# Side-chain replacements in a minibinder against a Rhizophagus protein

The target, a ubiquitin-like domain-containing protein from Rhizophagus: MDDNNITINCLIIPIGKLMNIPCIKVMQSITIGRSRGYSELKTAIQSRLGVPFNQIPLKICIIQVGSTIEREMDMHEDFIDIFDEEPKAEHFHFTVYPK

The starting design, a 90-residue minibinder: SYSKVRKEMRLIFKKVFAEANTLKEHLDAYEYLKELIDVKIEKIRELKGEKGELTEEEKELKRLLIEDAFEIMLKSYRKKQAENGGEENQ

Backbone model:
Amino acid sequence: MDDNNITINCLIIPIGKLMNIPCIKVMQSITIGRSRGYSELKTAIQSRLGVPFNQIPLKICIIQVGSTIEREMDMHEDFIDIFDEEPKAEHFHFTVYPK
Amino acid sequence: SYSKVRKEMRLIFKKVFAEANTLKEHLDAYEYLKELIDVKIEKIRELKGEKGELTEEEKELKRLLIEDAFEIMLKSYRKKQAENGGEENQ
């Protein structure tokens, strides 16, 4: 197990310019360094969406586990700041909207 | 428990149906969301290492999520009809 990495689940909300993304792309599990944050997450999501969706401006929100309460992710936060403990693999941790 | 999964999926259902206006748009969104439910169930199964047929719990979750999506679709469509006063385009 690599303790420098975290696996996070992102729910890409298929509305607006993202309305036509294939269903397989809506739920993204991303393994990324714990000291990474907003910029790296956005880049990873854009890479997963691929052409033609990868140019769409995105807003990333953090969701509370098992709820509908969201807050916009600060562009200076890293995953260490957000997660006190290992996030559960069965839940979504982020929502992603077209900006 | 699956109640947290349902809450998370209901979030996406509500956001998607909010963009729909006509009956056709609601029905198209519903079909899309039924496919998305299957994707979610398969991701849960992958995390558990499960293969073969769905368990009874997974079948129940699927049924509940489909019912959630249908309920939210109906509420959305009724709201859109009321807002338009029955002058909705065909």

The site is largely hydrophobic. Binder helix 1 lies against target L11, I13 to I15, H91 and F92, while helix 2 covers target C23, V26 and M27. No assay has been run, so all structures and binding effects here are model predictions. Each mutant is built on and compared with the best design so far, called the reference.

## 1. L36K

Q: L36, on binder helix 2, rests against target C23, V26 and M27. What does lysine do here?

A: The mutant scores far below the reference and cannot be placed reliably on the target. Burying a charge in this nonpolar patch is probably costly.

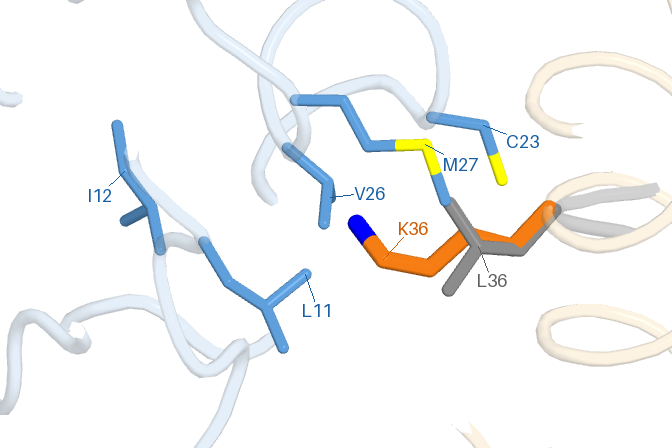
L36K is laid onto the reference pose near target C23, V26 and M27, with the old side chain gray, the new one orange and target residues blue. Only one of the repeated predictions is pictured each time, with dashes for its possible hydrogen bonds; the description keeps to bonds found in a majority of the models.

## 2. L36P

Q: How does proline fare in place of the same leucine, facing target C23, V26 and M27?

A: The modelled interface deteriorates sharply, leaving no dependable pose. Proline lacks a backbone NH and probably disrupts helix 2.

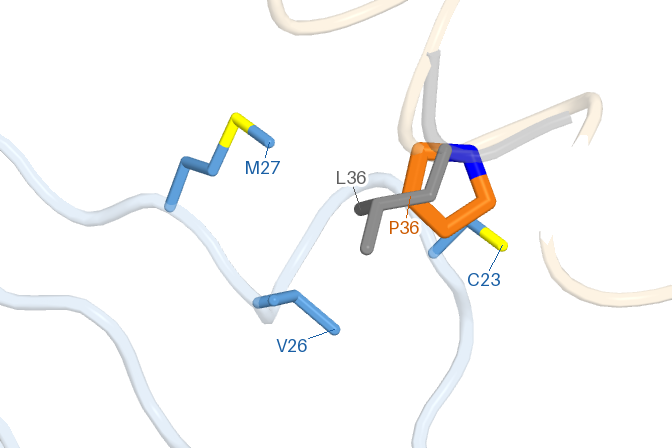
L36P is overlaid on the reference pose beside target C23, V26 and M27.

## 3. E8V

Q: E8, on binder helix 1, touches target H91 and F92 and hydrogen-bonds to the F92 backbone. What happens with valine?

A: The modelled interaction gets stronger, and this mutant becomes the reference. Valine keeps only the F92 contact, but binder E19 gains a hydrogen bond to the target G16 backbone, and binder V39 meets target I24. A nonpolar group may suit the aromatic neighbor better than a charge does.

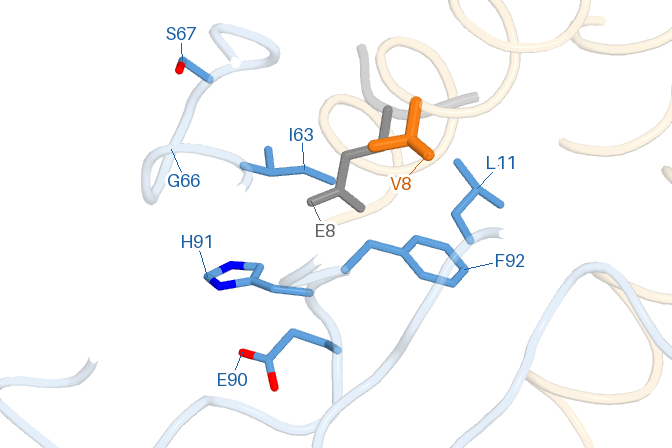
E8V is shown with target I63, H91 and F92.

## 4. Y32V

Q: Y32, on binder helix 2, contacts target P14 and C23 and hydrogen-bonds to the target I21 backbone. How does valine compare?

A: It scores far lower, with no trustworthy placement. Valine is probably too short to fill the ring's space, and its side chain cannot form a hydrogen bond.

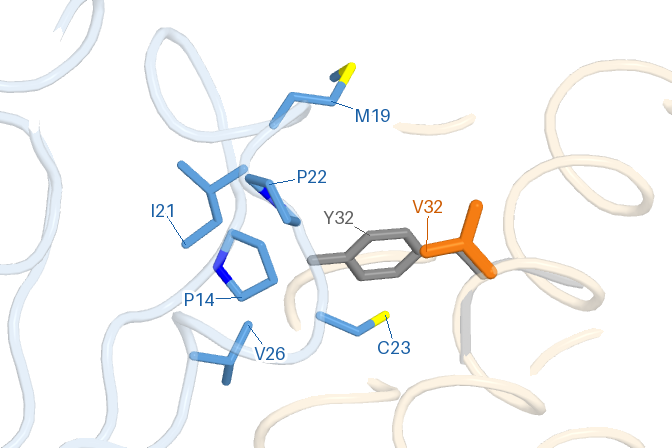
Y32V is laid onto the reference pose near target P14, I21 and C23.

## 5. L36F

Q: Binder L36 faces the target patch around C23 and V26. What if it becomes phenylalanine?

A: The modelled interaction gets much weaker, and the pose is uncertain. The ring is hydrophobic but may be too bulky and rigid for this space.

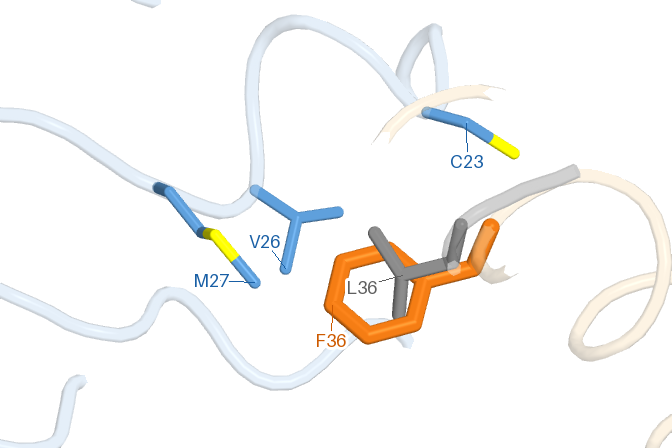
L36F appears beside target C23, V26 and M27.

## 6. L11E

Q: The binder's own L11, on helix 1, only grazes target E70 and T95. What does glutamate change?

A: The mutant scores far below the reference, with no reliable complex predicted. The slight original contacts do not explain this, though repulsion from target E70 might.

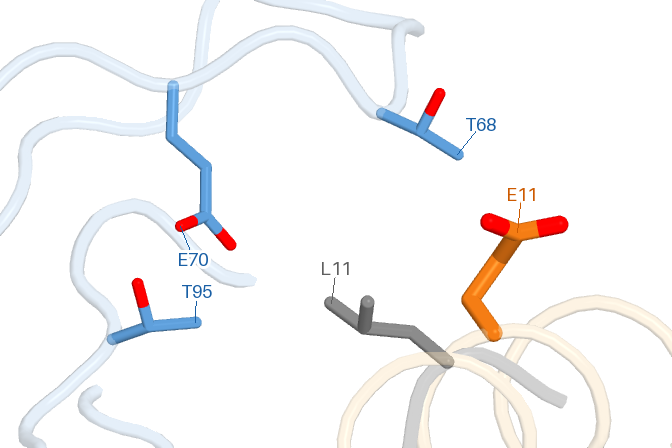
Binder replacement L11E is shown with target T68, E70 and T95.

## 7. E19F

Q: E19, on binder helix 1, touches target I15 and hydrogen-bonds to the target G16 backbone. How does phenylalanine fare?

A: The modelled interface deteriorates greatly, and the binder's position becomes unclear. Phenylalanine has no polar group, which may matter beside this loop's backbone.

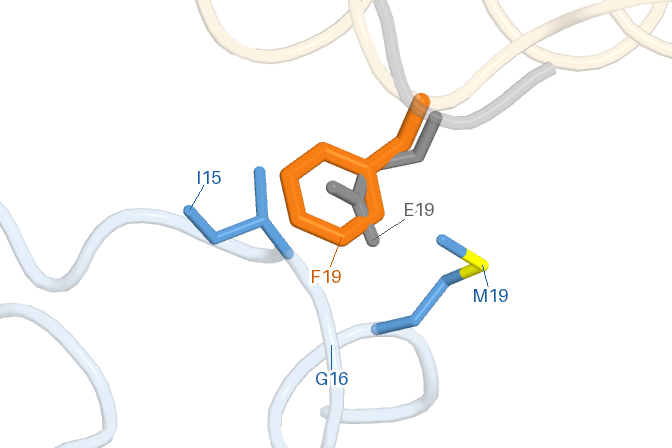
E19F is drawn with target I15, G16 and M19.

## 8. I12L

Q: In the reference, I12 on binder helix 1 leans on target L11. What does its isomer leucine do?

A: The modelled interaction gets much stronger, and I12L is carried forward. Leucine touches both target L11 and P14. Binder V8, M9 and L11 gain contacts with target I63, F92 and E70, respectively, although the E19 hydrogen bond and V39 contact gained in mutant 3 are lost. Moving the branch away from the backbone probably helps helix 1 settle against the target.

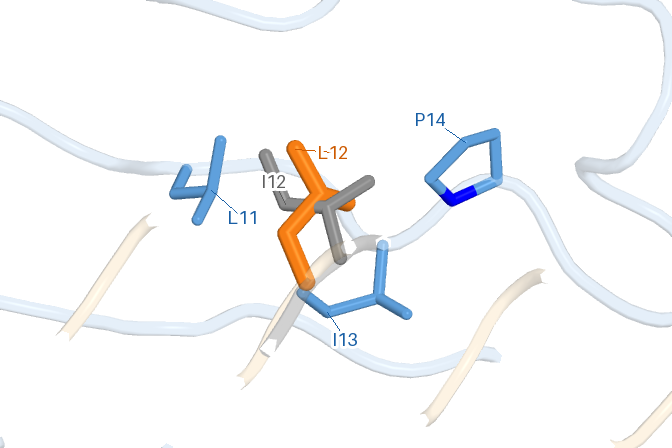
Binder replacement I12L appears with target L11, I13 and P14.

## 9. L12P

Q: Binder L12 now sits against target L11 and P14. What follows from proline?

A: The mutant scores far below the reference and has no credible pose. Proline probably distorts helix 1 while removing leucine's packing.

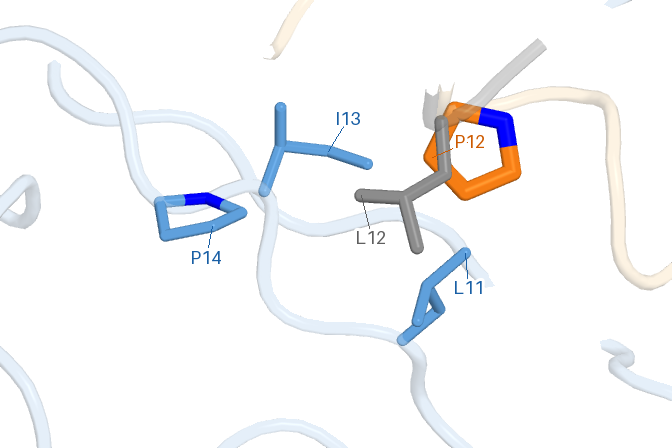
L12P is overlaid on the reference pose by target L11, I13 and P14.

## 10. E35M

Q: E35, on binder helix 2, contacts target C23. What is the effect of methionine?

A: The modelled interaction is about as strong as before, and E35 stays. Methionine only brushes C23, so it probably buries little extra surface.

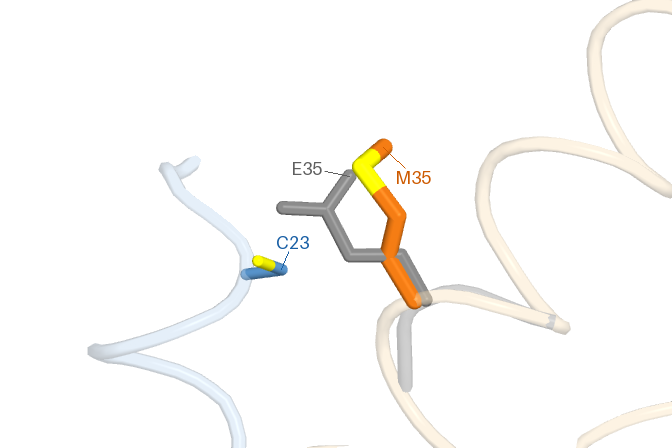
E35M is shown next to target C23.

## 11. L36M

Q: In this reference, binder L36 touches target C23 and V26. How does methionine compare?

A: The modelled interaction gets weaker, even though methionine keeps both contacts and adds target M27. The contacts alone do not explain the loss, but branched, less flexible leucine may fit more snugly.

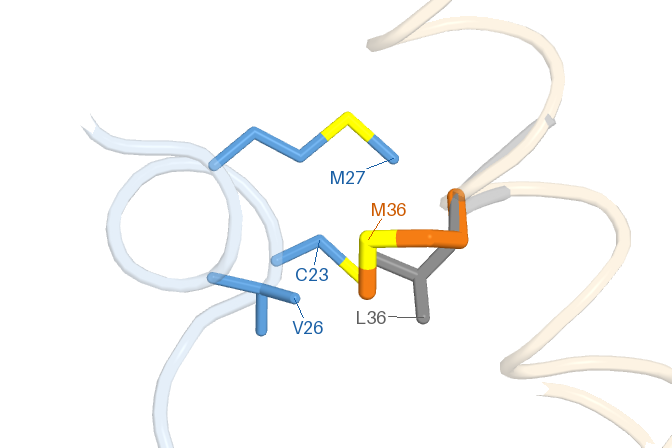
L36M is drawn with target C23, V26 and M27.

## 12. E19Y

Q: Binder E19 now touches just target I15. What happens with tyrosine?

A: The mutant scores about level with the reference and is not kept. Tyrosine reaches target I15, G16 and M19 without evident benefit. Its hydroxyl may explain why it is tolerated where phenylalanine is not, though the two are tested on different references.

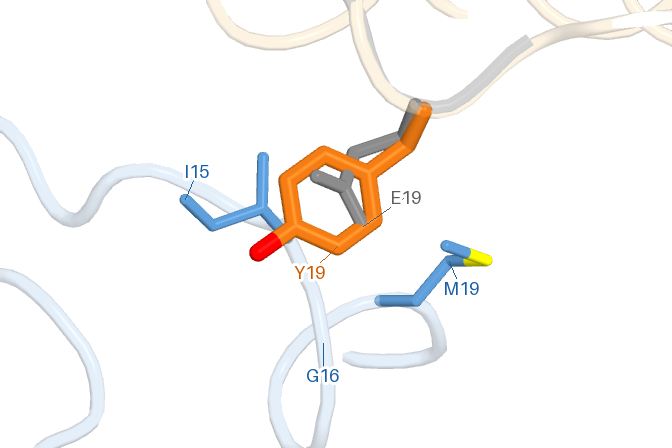
E19Y appears beside target I15, G16 and M19.

## 13. V8I

Q: Binder V8 lies against target I63 and F92. What does the larger isoleucine do?

A: The modelled interaction holds roughly steady, so V8 remains. Isoleucine keeps F92 and trades target I63 for target L11. Elsewhere, binder L11 shifts from target E70 to T68, binder M9 leaves F92, and binder K40 loses a hydrogen bond to the target E90 backbone. The gains and losses may cancel.

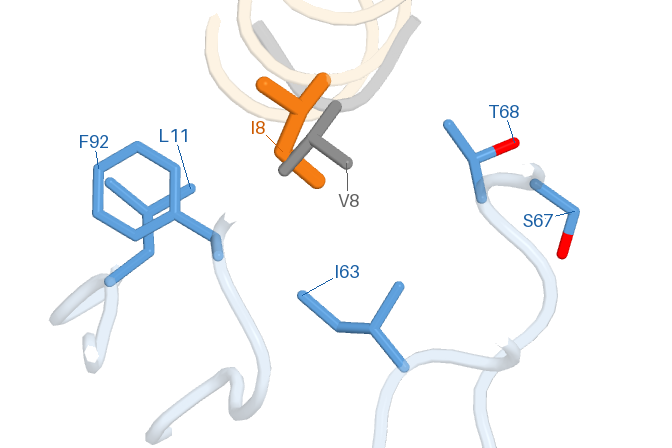
V8I is shown with target L11, I63 and F92.

## 14. K4N+M9I

Q: On binder helix 1, K4 touches target G66 and H91, and M9 touches target M27 and F92. What do asparagine and isoleucine do together?

A: The modelled interface improves, and both replacements enter the reference. N4 retains only H91, and I9 only F92. Binder L11, L12 and V39 gain contacts with target T68, I13 and I24, respectively, while binder K40 loses its hydrogen bond to target E90. Better packing nearby may account for the gain, but neither replacement can be credited alone.

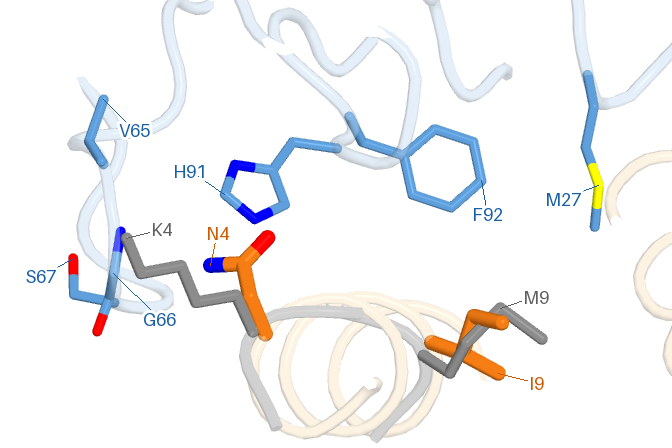
K4N+M9I is drawn with target M27, G66, H91 and F92.

## 15. L12R+K43M

Q: Binder L12 contacts target L11, I13 and P14, and K43 on binder helix 2 contacts target M27. How do arginine and methionine fare?

A: The pair scores far below the reference, with no dependable placement. Arginine's charge among nonpolar residues is the likelier cause, but the two replacements are not tested separately.

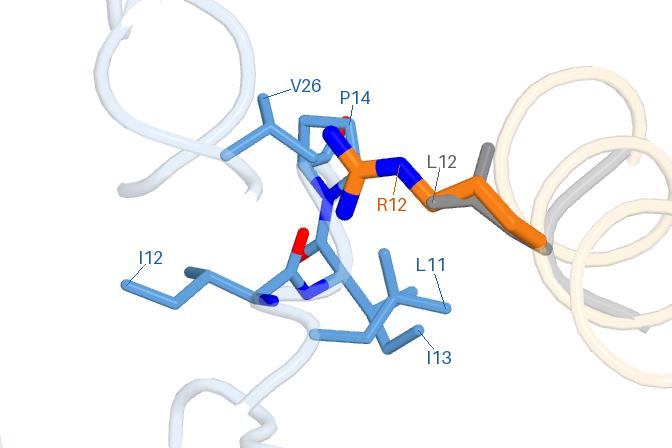
L12R is laid onto the reference pose near target L11, I13 and P14.

## 16. K7A

Q: K7, on binder helix 1, skims target G66 and T68. What does shortening it to alanine do?

A: The modelled interaction is essentially unchanged, and K7 stays. Alanine still grazes T68, though binder L11 loses its contact there. The lysine probably contributes little.

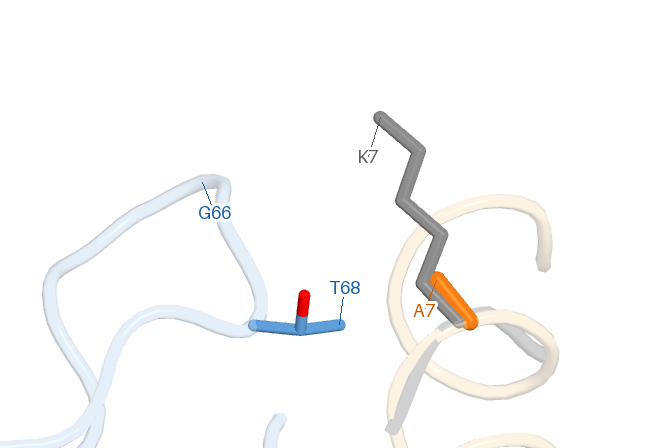
K7A appears with target G66 and T68.

## 17. N4T

Q: Binder N4 rests on target H91. How does threonine compare?

A: It scores about the same, so the reference keeps N4. Threonine also touches H91, suggesting that either small polar residue serves.

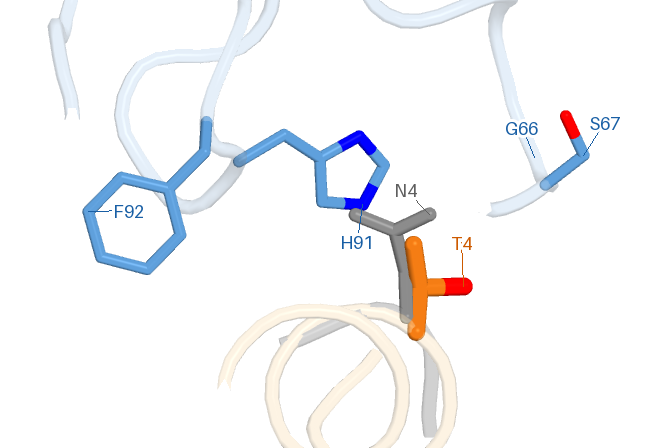
N4T is shown near target G66, H91 and F92.

## The best design and what the target wants

Mutant 14 ranks best. It carries K4N+E8V+M9I+I12L, scores far above the start and has a confidently predicted interface.

Its sequence: SYSNVRKVIRLLFKKVFAEANTLKEHLDAYEYLKELIDVKIEKIRELKGEKGELTEEEKELKRLLIEDAFEIMLKSYRKKQAENGGEENQ

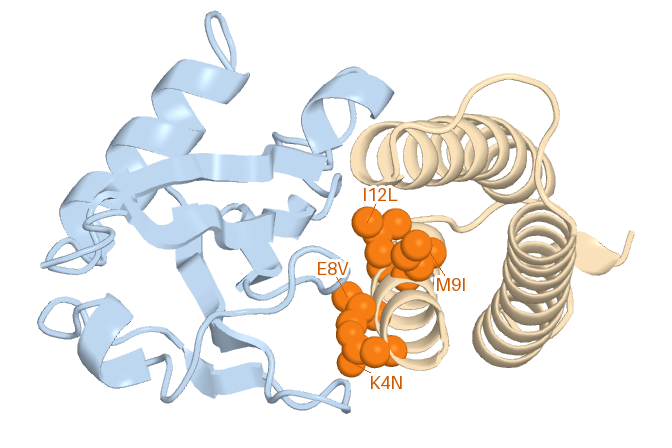
The whole final complex shows the target in pale blue and the binder in pale orange, with side chains that differ from the start as orange spheres.

The predictions favor a closely fitted hydrophobic core. It has leucine at binder position 12 against target L11, I13 and P14, and leucine at 36 against target C23, V26 and M27. Tyrosine at 32 spans target P14 and C23 and hydrogen-bonds to the target I21 backbone. Beside target F92, valine or isoleucine suits position 8, and I9 is favored in combination with N4.

Binder positions 4, 7 and 35 appear more forgiving, and 19 accepts glutamate or tyrosine, both with polar tips. The predictions argue against proline at 12 or 36, charge in the core, glutamate at 11, valine at 32 and phenylalanine at 19. At 36, even hydrophobic methionine and phenylalanine score below leucine, so shape seems to matter alongside chemistry.